Changing a nanobody against an HTH araC/xylS-type domain

The target was an HTH araC/xylS-type domain-containing protein.

Target sequence: MREIQSKYGLQDLICWMDVIIQKWMEQTRKEMGEKKSNKLVEQVKHYVEMNYAEEISFEAIAKGLFVHPKYLSQLFKRVTGENFVSYVNGYRIQRAMELLQSGHYMVYEVSEMTGFRNATYFSQVFKMLTGKSPSEVG

Starting nanobody, numbered sequentially along the chain: EVKLVESGGGLVQPGGSLRLSCAASGSLSSFNQVGWYRQTPGKQRDLVADIDTDGTANYGDSVKGRFTISRDNTKNTVYLQMNSLKPEDTAVYYCYGEINYSNEYWGQGTQVTVSS

The two are predicted to dock like this:
């Protein structure tokens, strides 16, 4: 009994310690990877918040973050649940709704103020996301 | 301007098949992603399938195994082969395209109705 336990005890302990160390190393590596990925996505969101009214180049954002656009696009969709274009349009339409409800601006002005390439596209996106045309709101 | 035009929608019996086509007015190779969404009245648009420039395709869970997306850059056309259609597939199907990860384009939609 004691001899059998002595024979297995040291080798079992070494194996168990290795398993525990490998698990700790893998968990740490995973957590650092998730933190970097979240930071990249938050930097993209922040860029949109600061620049939504102007033309946005996703390729320029990716270049400034030193990542390939395809990687960043896939990462953004994985973390946020939507593609970059949908995120930008959602943000722009939320801002457009606020401007239209203020009563101070014409539809074409709101379109330009929120960064849409033309009023026709703006109206299409606005209706798709809100269920109403911009003129019905403002 | 880039324009996407859908065709191939219609009425079909349950278990039947349809092939949707989406013709792009410009070069389809300029799109980093193209695909199909569908919408029923009162609901949000749902992803049906998309495909990137490398040929990697993604499908919505409810259509996986029944639908196949493909793109033909020489014909500037995206196809959606829909097999084993169910009444739940009834919706307006929209072609979608994305250029430079920044600009989206939508077709006007084509109605697909699955009913006996």
């Amino acid at each position: 009994m004691r001899e059998i336990q002595s024979k297995y005890g040291l080798q079992d302990l070494i194996c168990w310690m290795d398993v525990i160390i490998q698990k700790w190393m893998e968990q740490t590596r995973k957590e650092m990877g998730e933190k970097k990925s979240n930071k990249l996505v938050e930097q993209v969101k922040h860029y949109v918040e600061m620049n939504y009214a102007e033309e946005i180049s996703f390729e320029a954002i990716a270049k400034g973050l030193f990542v390939h656009p395809k990687y960043l696009s896939q990462l953004f969709k994985r973390v946020t649940g939507e593609n970059f274009v949908s995120y930008v349009n959602g943000y722009r339409i939320q801002r457009a709704m606020e401007l239209l409800q203020s009563g101070h601006y014409m539809v074409y002005e709101v379109s330009e103020m929120t960064g849409f390439r033309n009023a026709t596209y703006f109206s299409q996106v606005f209706k798709m996301l809100t269920g109403k045309s911009p003129s019905e709101v403002g | 301007e880039v324009k996407l035009v859908e065709s191939g929608g219609g009425l079909v019996q349950p278990g039947g098949s349809l092939r949707l086509s989406c013709a792009a007015s410009g070069s389809l190779s300029s799109f980093n992603q193209v695909g199909w969404y569908r919408q029923t009245p009162g609901k949000q648009r749902d992803l049906v399938a998309d495909i990137d420039t490398d040929g990697t395709a993604n499908y919505g869970d409810s259509v996986k195994g029944r639908f196949t997306i493909s793109r033909d850059n020489t014909k500037n056309t995206v196809y959606l082969q829909m097999n084993s259609l169910k009444p739940e597939d009834t919706a307006v199907y929209y072609c979608y395209g994305e250029i430079n990860y920044s600009n989206e384009y939508w077709g006007q939609g084509t109605q697909v109705t699955v009913s006996s």

All structures and outcomes here were computed, and none was measured in an experiment.

The first design, Asn103Tyr in the binder's CDR3, was predicted to boost binding. The asparagine had only grazed target Val85, whereas the tyrosine formed a hydrogen bond with target Glu55. Its longer reach probably helped, and this became the working design.

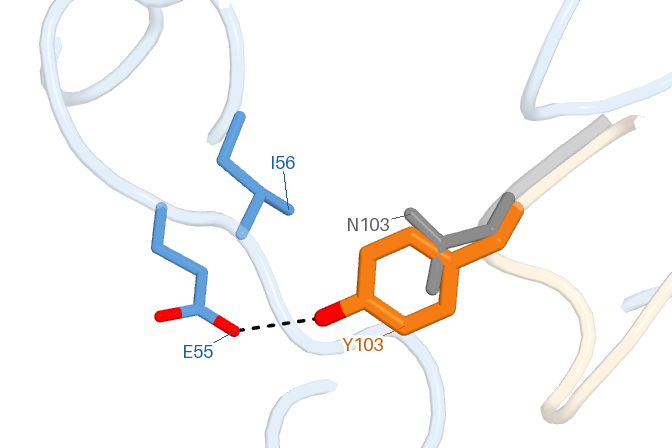
Asn103Tyr is shown with the old side chain in gray, the new one in orange, and target Glu55 and Ile56 in blue. The close-ups each come from a single predicted structure, whose polar contacts are dashed; the text goes by what most predictions agree on, which may be fewer bonds.

Computed binding went up with Glu104Met, also in CDR3, and the change was kept. The glutamate had rested against target Val85 and Tyr121 and hydrogen-bonded to Asn89 and Tyr121. Methionine lay against target Val85 and Ser86, with a backbone hydrogen bond to Tyr121. A flexible, nonpolar side chain may suit the surface around the valine better than a charged one.

The binder also shifted. Its Gln33 gained a hydrogen bond to target Lys77, and its Tyr37 gained hydrogen bonds to target Asn83. Meanwhile, binder Tyr101 left target Lys70, and binder Ser102 and Tyr103 lost their hydrogen bonds to the target's Phe58 backbone and Glu55, respectively. The benefit may therefore have come from the whole rearrangement.

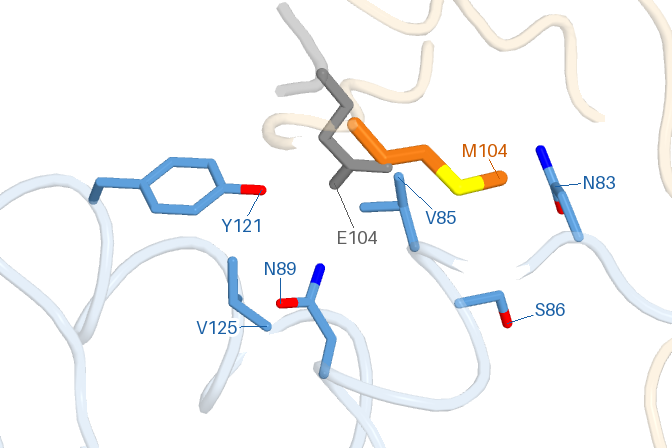
Glu104Met is shown with target Asn83, Val85, Ser86, Asn89 and Tyr121.

Asn32Tyr in CDR1 was expected to reduce affinity and was dropped. Neither side chain kept a consistent contact with the target, so the contacts did not explain the loss.

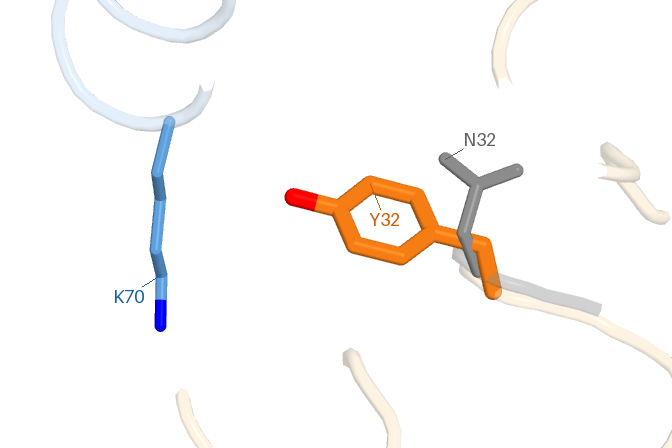
Asn32Tyr is shown with target Lys70.

With Tyr101Phe in CDR3, computed binding stayed about level. Either ring sat against target Phe58, suggesting that the hydroxyl added little. Binder Thr56 gained a hydrogen bond to target Lys70 without a net benefit, and the working design kept its tyrosine.

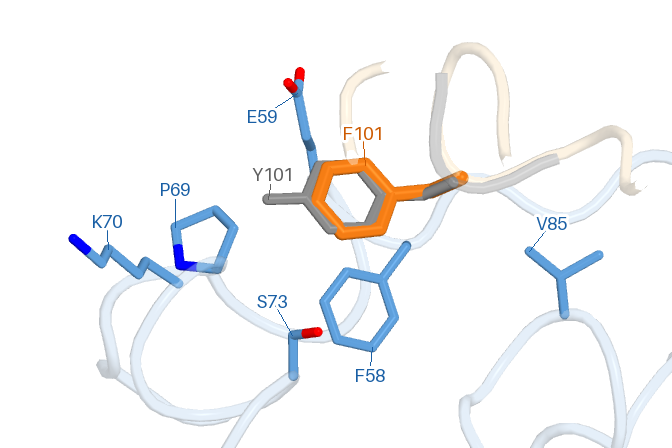
Tyr101Phe is shown with target Phe58, Glu59, Pro69 and Lys70.

Tyr96Arg, at the base of CDR3, was predicted to destabilize the complex severely. The tyrosine had made only light contact with target Asn83, yet with arginine the binder could not be placed reliably. The ring may support the binder's own structure, or a positive charge may be poorly tolerated here. The change was discarded.

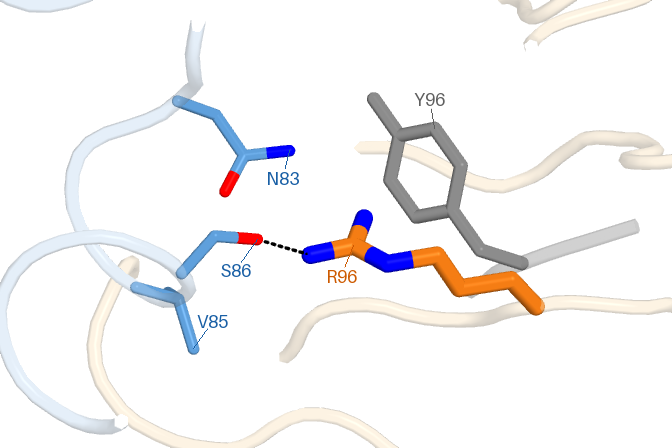
Tyr96Arg is shown with target Asn83, Val85 and Ser86.

Asp54Gly in CDR2 left expected affinity essentially unchanged and was not carried forward. The aspartate had formed a salt bridge with target Lys70, while glycine made no lasting contact. Binder Asp52 paired with the same lysine in the working design, which may have made this bridge dispensable.

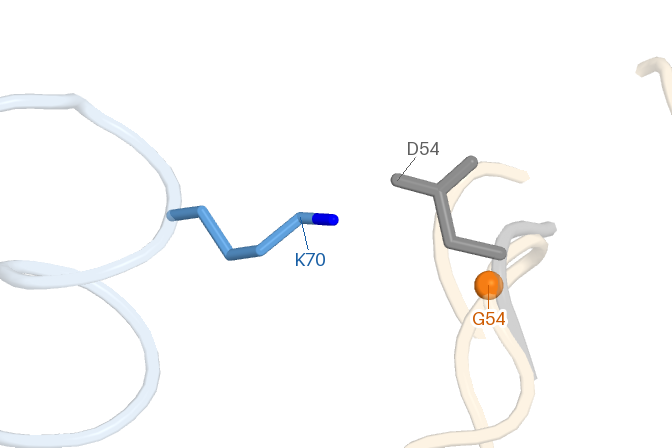
Asp54Gly is shown with target Lys70.

Computed binding went down sharply with Tyr96Lys in CDR3, so tyrosine stayed. In place of the ring's glancing contact with target Asn83, there was no dependable arrangement of the complex to inspect. Lysine and arginine both replace an aromatic ring with a flexible, positive side chain, so these designs could not separate the cost of losing the ring from that of adding the charge.

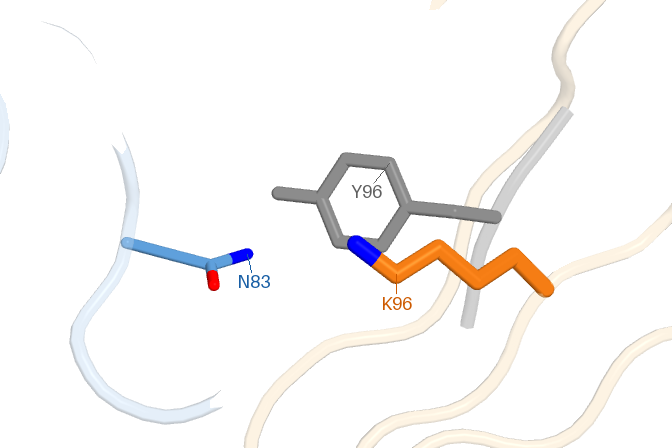
Tyr96Lys is shown with target Asn83.

Tyr101Leu in CDR3 was predicted to diminish binding and was set aside. Leucine still lay against target Phe58, as tyrosine had. Since phenylalanine had been tolerated, a flat aromatic ring probably fits this surface better than a smaller, branched side chain.

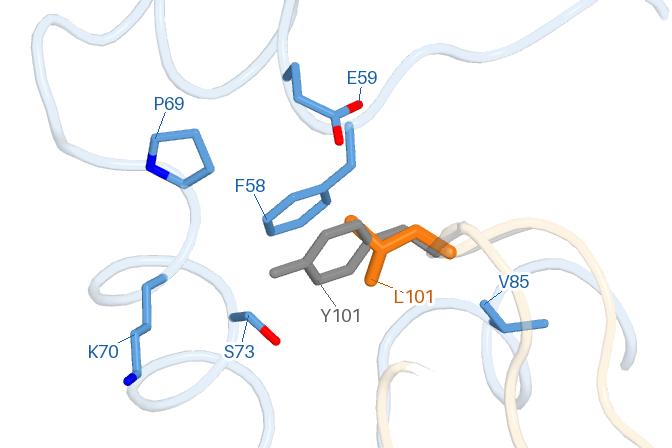
Tyr101Leu is shown with target Phe58, Glu59, Pro69 and Lys70.

Asn58Phe in CDR2 was expected to enhance affinity greatly. The asparagine had only skimmed target Gln74 and Lys77, but phenylalanine settled against target Lys77 and Arg78. Although lysine and arginine have charged tips, their hydrocarbon stems offer a surface for a ring, and their charges can attract its face. Either effect could have contributed. Binder Thr56 also gained packing and a hydrogen bond with target Lys70. The change joined Asn103Tyr/Glu104Met in the working design.

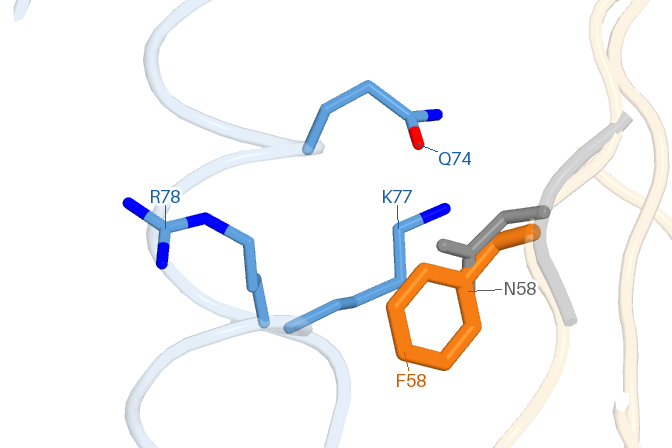
Asn58Phe is shown with target Gln74, Lys77 and Arg78.

Met104Asp in CDR3 was predicted to destabilize the complex, and methionine was retained. In the working design it lay across target Asn83, Val85 and Ser86. Aspartate kept the backbone hydrogen bond to target Tyr121 and added a side-chain one, but packed only against Val85. Together with the earlier glutamate, this suggested that nonpolar coverage was worth more here than an acid's hydrogen bonds.

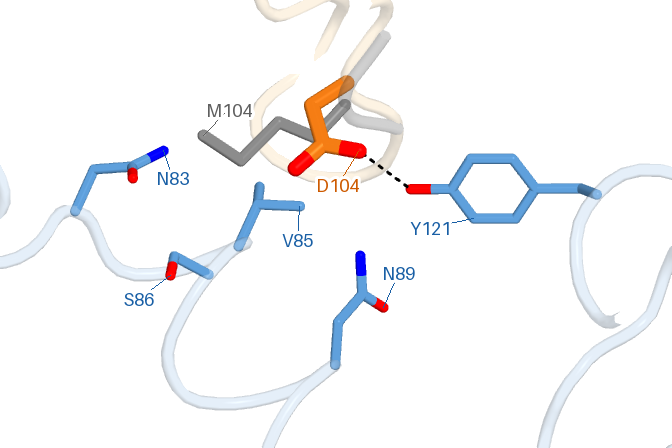
Met104Asp is shown with target Asn83, Val85, Ser86 and Tyr121.

Computed binding hardly moved with Asn100Ser in CDR3. Both small polar residues merely brushed target Glu59, consistent with a peripheral position. The working design kept asparagine.

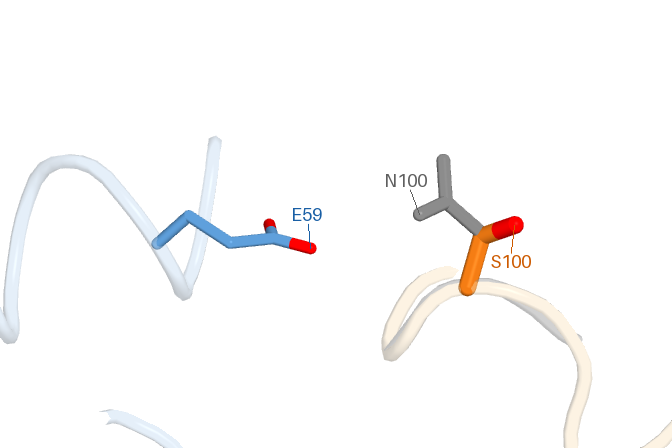
Asn100Ser is shown with target Glu59.

Asp52Thr in CDR2 had no clear effect on predicted affinity and was not adopted. A salt bridge with target Lys70 gave way to faint contacts with that lysine and target Gln74. This mirrored Asp54Gly, suggesting that either aspartate could be spared while the other remained.

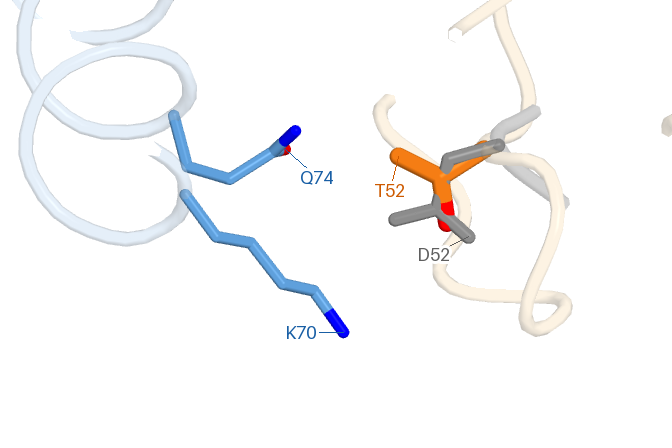
Asp52Thr is shown with target Lys70 and Gln74.

Glu98Arg in CDR3 was predicted to diminish binding drastically and was rejected. The glutamate had hydrogen-bonded to target Asn83 and leaned on Val85, whereas the arginine design had no trustworthy placement on the target. Reversing the charge and adding bulk may have disrupted this close fit, though there were no reliable new contacts to confirm it.

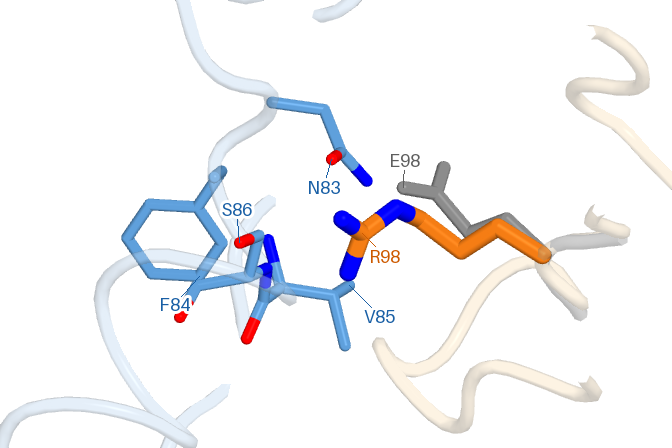
Glu98Arg is laid onto the earlier design's pose, with target Asn83, Phe84, Val85 and Ser86.

Computed binding went down with Phe58Ile in the binder's CDR2. Isoleucine rested against target Gln74 instead of Lys77 and Arg78. Binder Leu47 lost its packing with target Glu82, and binder Thr56 lost its hold on target Lys70. New contacts from binder Gln33 to target Asn83, and from binder Tyr37 to target Glu82 and Asn83, apparently did not compensate. Hydrophobicity alone seemed insufficient here, and phenylalanine stayed.

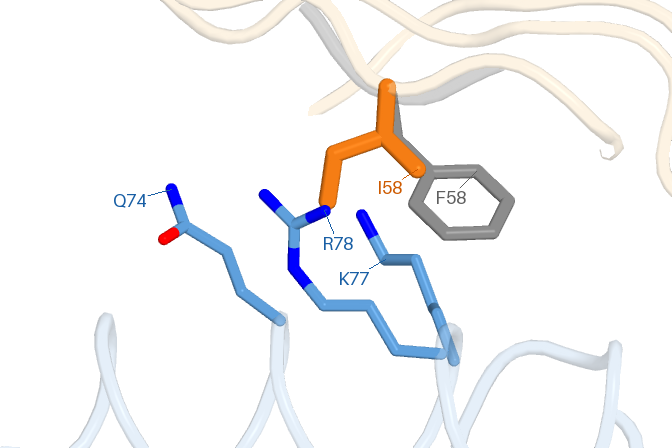
Binder Phe58Ile is shown with target Gln74, Lys77 and Arg78.

Asp52Pro in CDR2 left the predicted stability of the complex much as it was. Proline gave up the salt bridge with target Lys70 and only grazed Gln74. Binder Thr56 exchanged its contacts with target Lys70 for a backbone hydrogen bond to target Gln74. As with threonine, the charge at binder position 52 appeared unnecessary, but the working design kept aspartate.

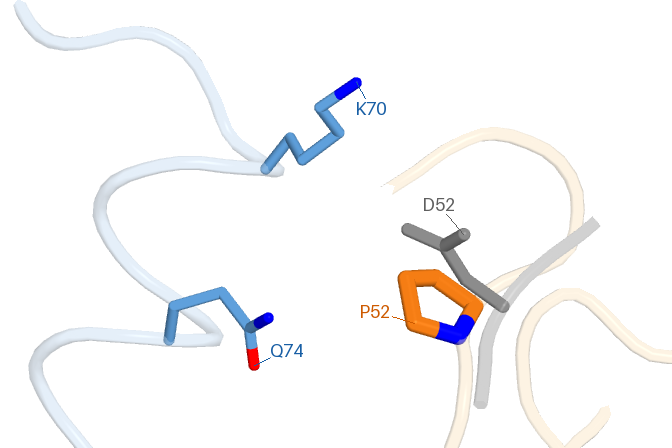
Asp52Pro is shown with target Lys70 and Gln74.

Asn100Asp in CDR3 was expected neither to enhance nor to reduce affinity appreciably, and it was left out. Asparagine's slight contact with target Glu59 disappeared. Like charges may have kept apart, but there was apparently little to lose.

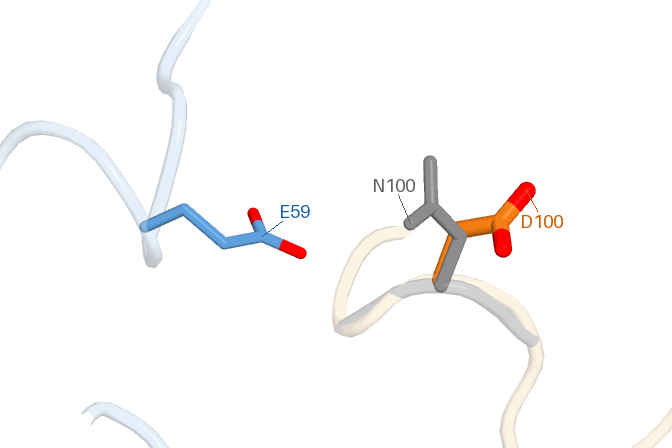
Asn100Asp is shown with target Glu59.

The best design overall carried Asn58Phe/Asn103Tyr/Glu104Met. Its predicted binding was far better than that of the starting nanobody, and its interface was modelled with confidence.

Final sequence: EVKLVESGGGLVQPGGSLRLSCAASGSLSSFNQVGWYRQTPGKQRDLVADIDTDGTAFYGDSVKGRFTISRDNTKNTVYLQMNSLKPEDTAVYYCYGEINYSYMYWGQGTQVTVSS

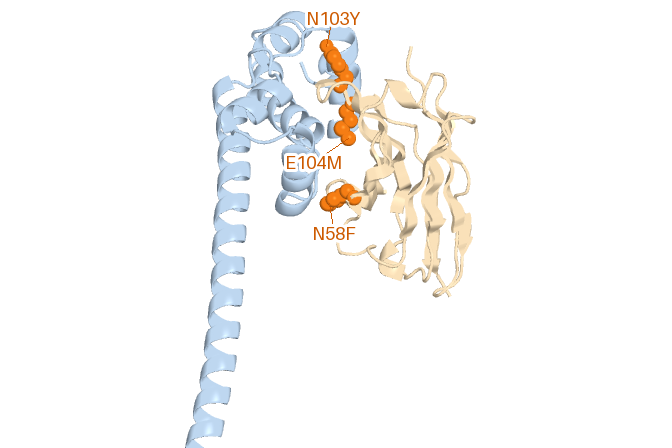
The whole final complex is shown with the target in pale blue, the binder in pale orange, and the side chains that differ from the start as orange spheres.

Against this target, the predictions favored aromatic rings at binder position 58, against target Lys77 and Arg78, and at binder position 101, against target Phe58, Glu59 and Pro69. They preferred methionine to an acid at binder position 104, over target Asn83, Val85 and Ser86. Tyrosine was favored at binder position 103, where it ended up against target Tyr121 after losing its initial hydrogen bond. Binder Tyr96 and Glu98, both beside target Asn83, were best left in place.

The modelled interface also included binder Gln33 and Asp50 at target Lys77, binder Tyr37 at target Asn83, and binder Arg45 and Trp106 at target Met128, although these positions were never varied. Binder positions 52, 54 and 100 tolerated the single changes tried, without gain. The predictions argued against a positive side chain at binder position 96 or 98, a branched aliphatic one at 58 or 101, an acid at 104, and tyrosine at 32.